User: The target is an ArsR family transcriptional regulator from Cupriavidus: MADDDNQSDDSNRNEDADDDLDPVLGAILQTLWDHTRSVAAQPEAAAKDLSLARLSKRASVQMSVLRRMLTQLSEADLVVTAMEEDGRGTARLTEEGEALCGQLFGEGEEGQDNQTVH

The starting binder is a nanobody: QVQLVESGGGVVQPGRSLRLSCAASGFNSIPIKEGWYRQAPGKQRELVARIAVFLGRINYADSVKGRFTISRDNSKNTMYLQMNSLKPEDTAVYYCAALFLSEGGYNSTHWGQGTQVTVSS

Backbone model:
Amino acid sequence: MADDDNQSDDSNRNEDADDDLDPVLGAILQTLWDHTRSVAAQPEAAAKDLSLARLSKRASVQMSVLRRMLTQLSEADLVVTAMEEDGRGTARLTEEGEALCGQLFGEGEEGQDNQTVH
Amino acid sequence: QVQLVESGGGVVQPGRSLRLSCAASGFNSIPIKEGWYRQAPGKQRELVARIAVFLGRINYADSVKGRFTISRDNSKNTMYLQMNSLKPEDTAVYYCAALFLSEGGYNSTHWGQGTQVTVSS
Repeated sequence: MADDDNQSDDSNRNEDADDDLDPVLGAILQTLWDHTRSVAAQPEAAAKDLSLARLSKRASVQMSVLRRMLTQLSEADLVVTAMEEDGRGTARLTEEGEALCGQLFGEGEEGQDNQTVH
Repeated sequence: QVQLVESGGGVVQPGRSLRLSCAASGFNSIPIKEGWYRQAPGKQRELVARIAVFLGRINYADSVKGRFTISRDNSKNTMYLQMNSLKPEDTAVYYCAALFLSEGGYNSTHWGQGTQVTVSS
């Protein structure tokens, strides 16, 4: 049986066309996740925000596609973007985006909801 | 293919409680925000409660704070709304909604068909 469910486990596990997670979206999220972890490990050595040029190159995504997908991710409150009129810009994960990526790519941290009552 | 099915609506007296459920099925996408909205006759649909799926951050409308509680059971893909101390002004059709990530890299919002809650003597 072809297992088409995207369980958010591996970047190289795609074998069927019915994968839920868009491979381009996955590459963007993985790249942002890797950058977030790099910043967390050495905060004085790396800028918190990743340039769109570096993101495009590392994720192997054309800039026009990248900007469109970052707009979608920003509308979902998963990334914060700053885009310049000349096409330059930066992006980073929000806290919610980090939690999502932790479930998708992480080492099994406790990604369960903690329901909160007000 | 995503389906959201609400349940738990009904007619109750003021001061009583109801628990709404929203079961989600048919997922090929990642849910990222889920919420309850309501629409009373003659009024616009309004947010009641929303939960960010991964961190669990919750927002409530001021009119329900302290009386309503949203929660989620990730193992069942089910969201709940516990409604305590119900008032006649809570009478509305209640809808669950979920924002999903990743159908071709585009977000999509899916809505349930709604469940009627009526609070009257």

How does it sit on the target?

Expert: The predictions give it no settled position. All structures and binding effects here, however believable, are computed rather than measured. Residues are numbered sequentially along each chain, not by an antibody scheme. Each variant is made from, and compared with, the incumbent, the best design so far.

User: After the binder mutation Leu55Ala, in CDR2, does predicted binding go down?

Expert: Leu55 has no assignable contacts in the unsettled start. Predicted binding goes up instead, by a lot, and this variant becomes the incumbent. Ala55 rests against target Glu95 and Glu96, and its backbone hydrogen-bonds to Glu96. The smaller side chain probably lets the loop approach that helix.

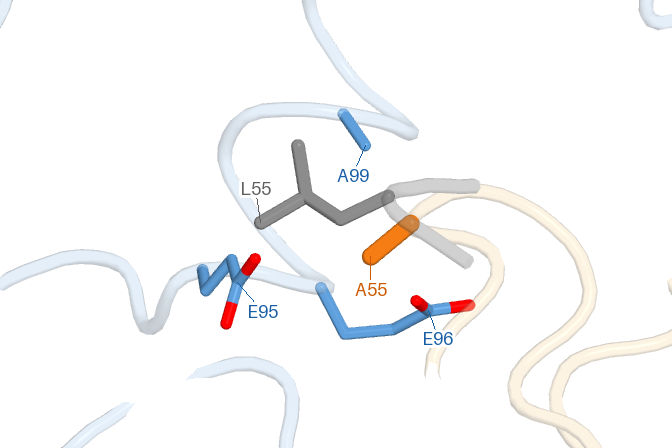
Leu55Ala beside target Glu95, Glu96 and Ala99, with the old side chain gray, the new orange and target residues blue. Each close-up shows one of several predicted models, with close polar atoms joined by dashes; a bond that most other predictions lack is treated as absent in the text.

User: Does the neighbouring Phe54Lys variant still hold on as well in the predictions?

Expert: Phe54 lies against target Glu96, Ala99, Leu100 and Gln103, with a backbone hydrogen bond to Glu96. The variant is predicted to hold far less well, and has no reliable placement. A flexible, charged lysine is probably a poor substitute for a ring covering this partly nonpolar patch.

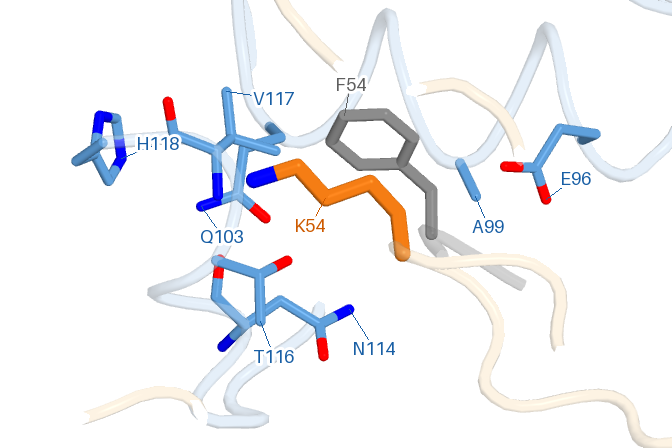
Phe54Lys laid onto the earlier pose, near target Glu96, Ala99 and Gln103.

User: Would one anticipate weaker predicted binding from Ile32Val + Phe54Leu?

Expert: Ile32, in CDR1, touches target Leu78, while Phe54 covers the patch around target Leu100. Much weaker binding is predicted, with no dependable pose. Both replacements are hydrophobic but smaller, suggesting that size and shape matter, though neither can be blamed individually.

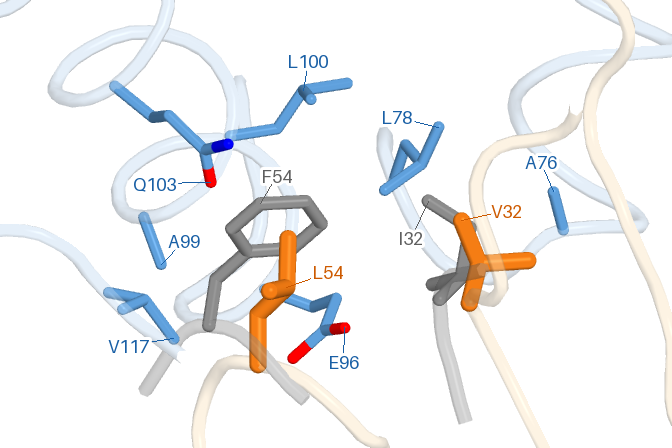
Ile32Val + Phe54Leu with target Leu78, Glu96, Ala99 and Leu100.

User: What is the expected outcome of Leu99His + Asn107Phe, in CDR3?

Expert: Leu99 contacts target Ala76, and Asn107 hydrogen-bonds to both the side chain and backbone of target Gln72. Binding is expected to diminish greatly, and no clear arrangement emerges. Histidine brings polarity to a nonpolar contact, and phenylalanine cannot reproduce the amide's hydrogen bonds; either could be responsible.

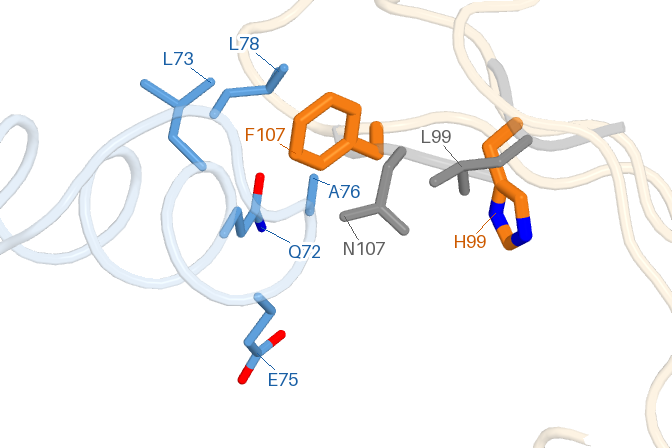
Leu99His + Asn107Phe with target Gln72, Glu75 and Ala76.

User: Should I expect Asn107Leu alone, replacing that partner of target Gln72, to leave binding intact or change it?

Expert: Expect a large change for the worse. Leu107 keeps its backbone hydrogen bond and lies against target Gln72, Glu75 and Ala76, but the side-chain bonds vanish. Binder Lys33 also loses its salt bridge to target Asp77, and binder Tyr106 its packing against Gln72. Hydrophobic contact apparently cannot replace the amide's bonds.

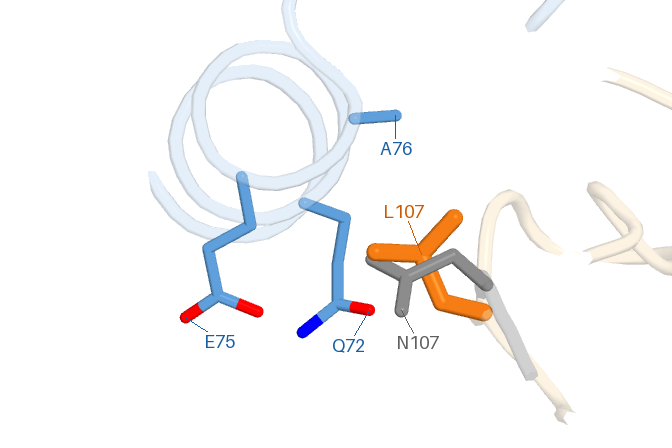
Asn107Leu beside target Gln72, Glu75 and Ala76.

User: Binder Ile32 meets target Leu78, and Ala52, in CDR2, just grazes target Glu96. After Ile32Leu + Ala52Thr, does predicted binding go down?

Expert: Yes, it goes down in the prediction. Leu32 still meets Leu78, and Thr52 gains packing and a hydrogen bond with Glu96. However, target Glu95 loses its contact with binder Ala55 and its salt bridge with binder Arg57, which may outweigh the gain.

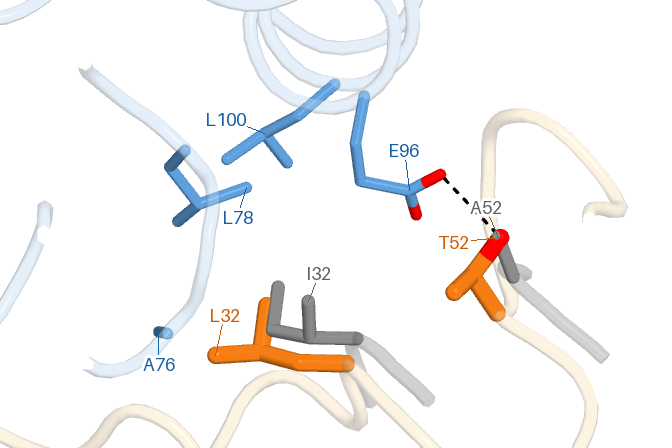
Ile32Leu + Ala52Thr with target Leu78 and Glu96.

User: In CDR3, Tyr106 leans on target Arg68 and Gln72 and hydrogen-bonds to Arg68. Is Tyr106Arg predicted to hold on as well?

Expert: No, it is predicted to hold less well. Arg106 only brushes Gln72, binder Leu101 loses contact with target Leu73, and binder Gly104 loses its backbone bond to Arg68. Replacing the ring with a positive charge near Arg68 plausibly unsettles the loop.

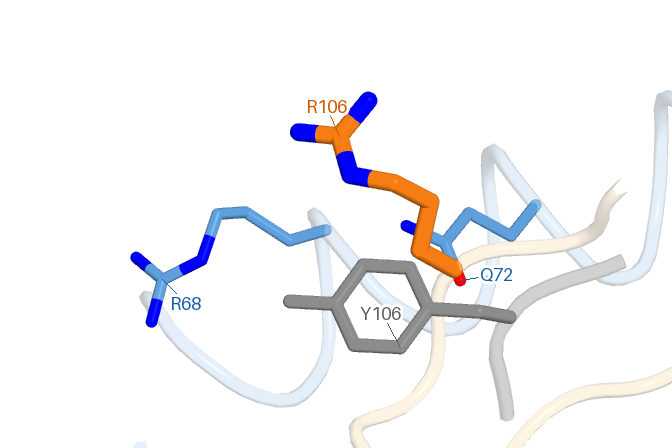
Tyr106Arg beside target Arg68 and Gln72.

User: Would Glu103Arg, also in CDR3, be expected to bind less well than the incumbent?

Expert: Glu103 sits near target Asp22, another negative charge. Far better binding is predicted, so Glu103Arg joins Leu55Ala in the incumbent. Arg103 lies along target Asp20 and Leu21, with a hydrogen bond between its backbone and Asp22's. Binder Asn107 gains a bond to target Glu75, although some contacts with target Leu25 and Arg68 are lost. Relief of charge repulsion at this acidic loop is the likely benefit.

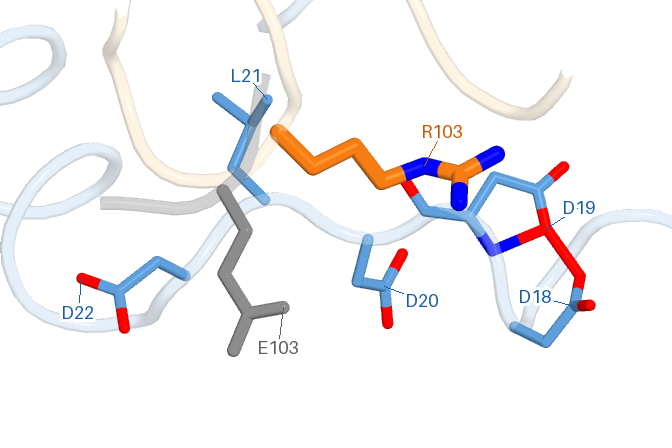
Glu103Arg beside the target stretch from Asp18 to Asp22.

User: What binding outcome is expected for Tyr106His + Asn107Arg?

Expert: Tyr106 now rests on target Gln72, and Asn107 bonds to target Gln72 and Glu75. Sharply diminished binding is expected, with no trustworthy placement. Arginine may be too long for asparagine's bonding geometry, but the histidine could also contribute.

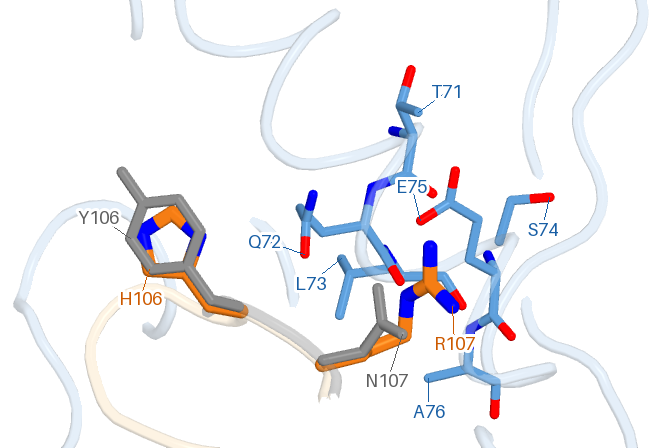
Tyr106His + Asn107Arg laid onto the earlier pose, near target Gln72, Glu75 and Ala76.

User: Should I expect Phe100Thr + Gly104Ser, both in CDR3, to leave binding intact or change it?

Expert: Phe100 has no lasting partner on the target, and Gly104 only skims target Asp22, Leu25 and Met69. Expect a change for the better, and both mutations enter the incumbent. Thr100 likewise lacks a steady partner, Ser104 skims the same residues, and binder Ala55 loses its packing against target Glu96. The contacts do not explain the gain.

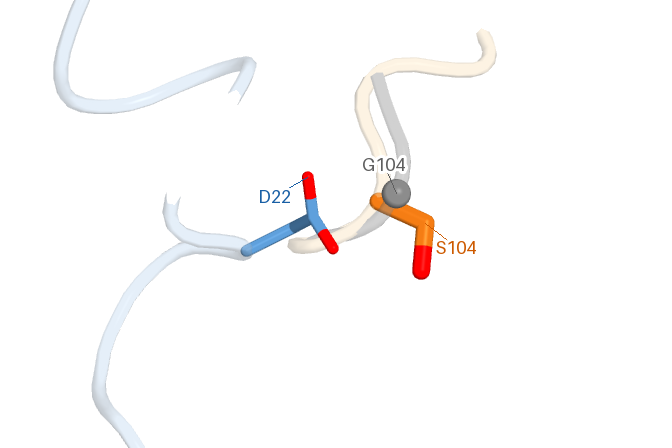
Gly104Ser beside target Asp22.

User: In CDR1, Ile32 now touches target Leu78 and Glu96, and Lys33 forms a salt bridge with target Asp77. Does predicted binding drop after Ile32Trp + Lys33Leu?

Expert: Yes, it is predicted to drop steeply, leaving no settled pose. Tryptophan may crowd the space isoleucine fills, and leucine cannot pair with Asp77's charge. Their separate effects are unknown.

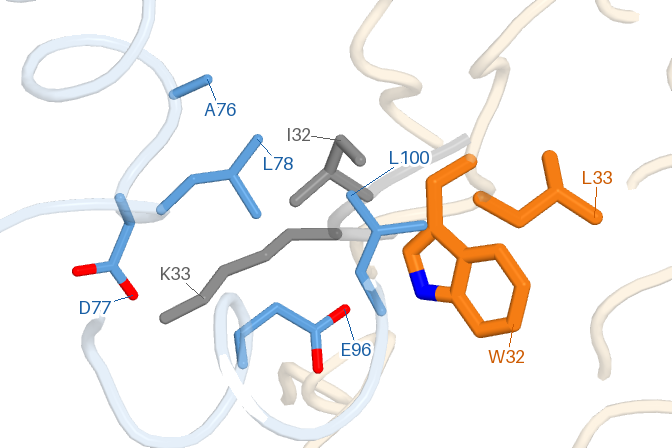
Ile32Trp + Lys33Leu laid onto the earlier pose, near target Asp77, Leu78 and Glu96.

User: Does Gly105Trp + Tyr106Ile, in CDR3, still hold on as well when modelled?

Expert: Gly105 lightly brushes target Leu25, Met69 and Gln72, and Tyr106 rests on Gln72. The modelled hold is far weaker. Trp105 spreads over target Asp22, Val24, Leu25, Met69 and Gln72, but the pose shifts and Ile106 hardly reaches Gln72. Binder Leu101 loses target Leu73, and binder Arg103 loses its packing against target Asp19 and Leu21. The added bulk may displace more useful contacts.

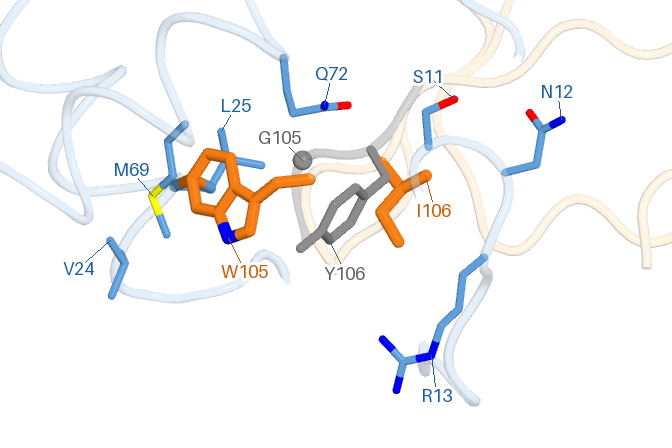
Gly105Trp + Tyr106Ile near target Val24, Leu25, Met69 and Gln72, with the old binder laid onto the new pose.

User: Binder Leu99 sits against target Ala76. Would one anticipate weaker predicted binding with Leu99Trp?

Expert: Yes, far weaker binding is predicted. Despite its size, Trp99 never settles against the target. The rigid ring probably cannot fit where leucine meets the helix.

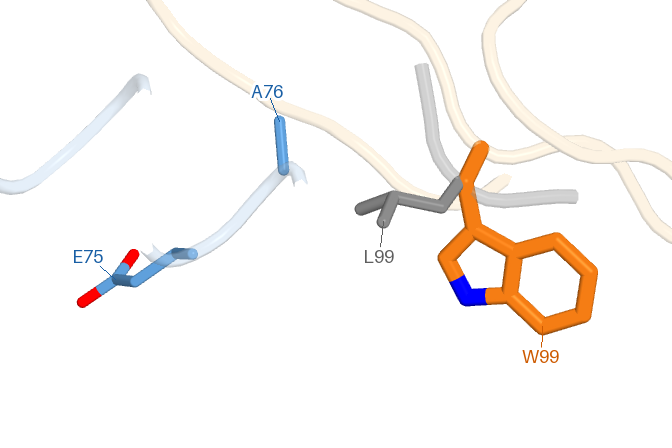
Leu99Trp beside target Glu75 and Ala76.

User: What is the expected outcome of Asn107Asp?

Expert: Asn107 hydrogen-bonds to target Gln72 and Glu75 and nestles against Glu75 and Ala76. Greatly diminished binding is expected, without a reliable pose. Aspartate has nearly the same shape, but lacks the amide's hydrogen-bond donor and would bring a negative charge beside Glu75. Both differences probably matter.

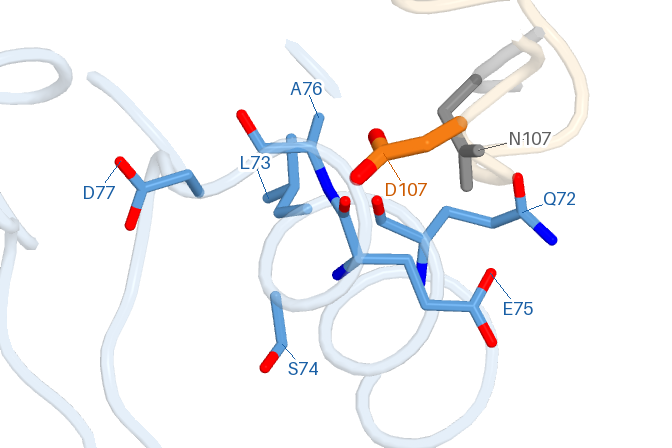
Asn107Asp laid onto the earlier pose, near target Gln72, Glu75 and Asp77.

User: Leu101, in CDR3, contacts target Leu73. Should I expect Leu101Val to leave binding intact or change it?

Expert: Expect it to stay roughly intact, and the incumbent keeps leucine. Val101 only grazes target Leu73, Ala76 and Leu78, suggesting that close packing here contributes little.

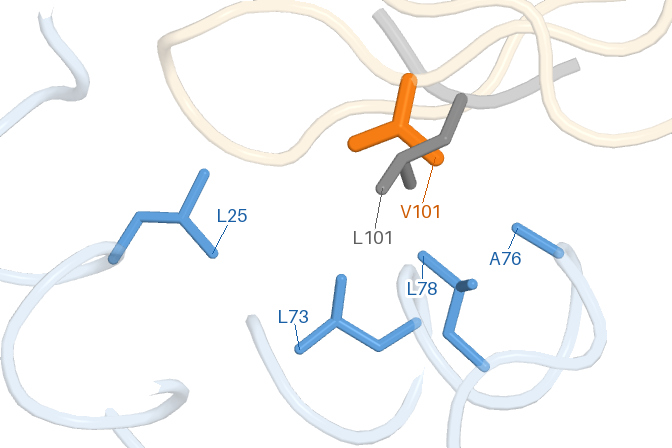
Leu101Val among target Leu25, Leu73, Ala76 and Leu78.

User: After Leu99Val + Asn107Ile, does predicted binding go down?

Expert: Leu99 touches target Ala76, and Asn107 hydrogen-bonds to target Gln72 and Glu75. Predicted binding goes down a long way, and the pose shifts. Val99 has no consistent partner. Ile107 keeps the backbone bond and rests against Gln72 and Ala76, but forms no side-chain hydrogen bonds, and binder Tyr106 loses its packing against Gln72. Valine may be too short to reach the helix, though losing the amide could account for the drop by itself.

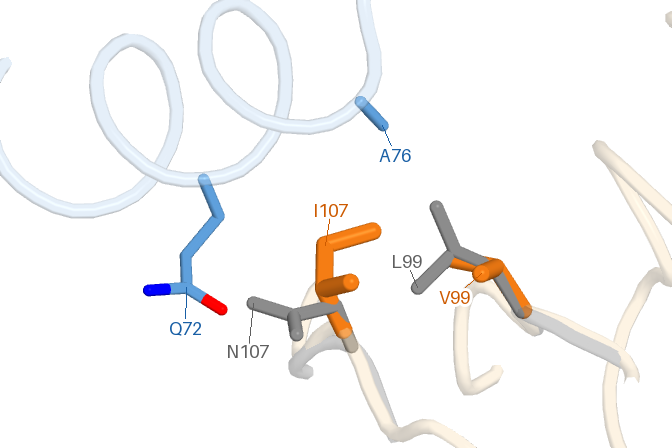
Leu99Val + Asn107Ile near target Gln72 and Ala76, with the old binder laid onto the new pose.

User: Is the Arg103Met + Ser104Leu variant predicted to hold on as well as the incumbent?

Expert: Arg103 touches target Asp19 and Leu21 and bonds to the backbones of Asp19 and Asp22, while Ser104 makes only glancing contacts. The variant is predicted to hold about as well, so the incumbent stands. Met103 lies against target Asp20 and Leu21 and keeps the backbone bond to Asp22, which Leu104 now contacts. This suggests that position 103 need not be positive, although Leu104 could be compensating.

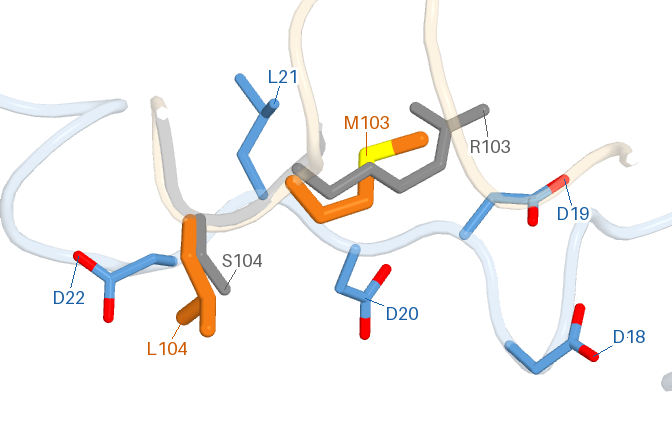
Arg103Met + Ser104Leu beside the target stretch from Asp18 to Asp22.

User: Binder Ala52 just grazes target Glu96. Would one anticipate weaker predicted binding with Ala52Gly?

Expert: No, comparable binding is predicted, and the incumbent keeps alanine. Gly52 still skims Glu96, which gains packing from binder Ala55 but loses it from binder Ile32 and Phe54. Binder Arg103 also stops resting on target Asp19. The contacts seem to rearrange at little net cost.

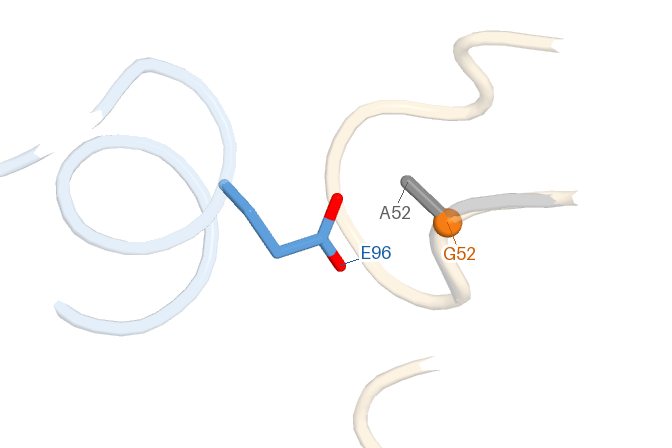
Ala52Gly beside target Glu96.

User: Which design comes out best overall?

Expert: The incumbent carrying Leu55Ala + Phe100Thr + Glu103Arg + Gly104Ser. It is predicted to bind far better than the start, and its interface is modelled with confidence. Its sequence is: QVQLVESGGGVVQPGRSLRLSCAASGFNSIPIKEGWYRQAPGKQRELVARIAVFAGRINYADSVKGRFTISRDNSKNTMYLQMNSLKPEDTAVYYCAALTLSRSGYNSTHWGQGTQVTVSS

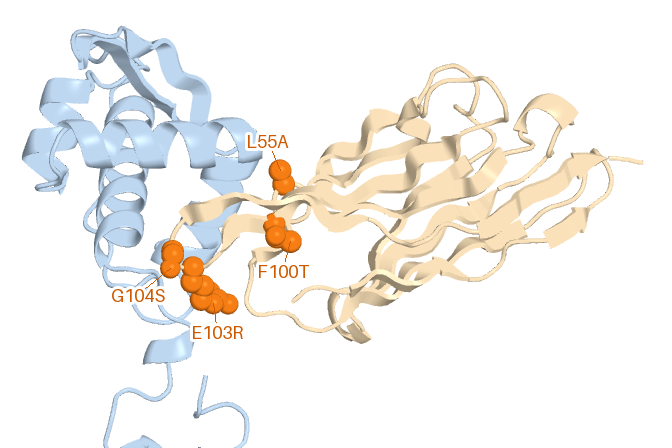
The whole final complex, with the target pale blue, the binder pale orange and the side chains that differ from the start as orange spheres.

User: What does this target want from a binder?

Expert: The predictions favor asparagine at binder position 107, where its amide bonds to target Gln72 and Glu75; leucine and aspartate each fare far worse on their own. Along the same target helix, they favor binder Leu99 against Ala76 and binder Tyr106 against Gln72.

In CDR2, they favor the ring of Phe54 over target Ala99 and Leu100, and a small side chain at 55 beside target Glu95 and Glu96. Binder Ile32 covers target Leu78, while binder Lys33 and Arg57 pair with target Asp77 and Glu95 respectively, though no variant isolates those three binder positions.

The predictions argue against negative charge at binder positions 103 and 107, which both face acidic target residues, against lysine at 54, and against extra bulk at 55 and 99. They tolerate valine at 101, glycine at 52, and methionine at 103 together with leucine at 104. Elsewhere, they favor preserving the existing fit over adding contacts that disturb it.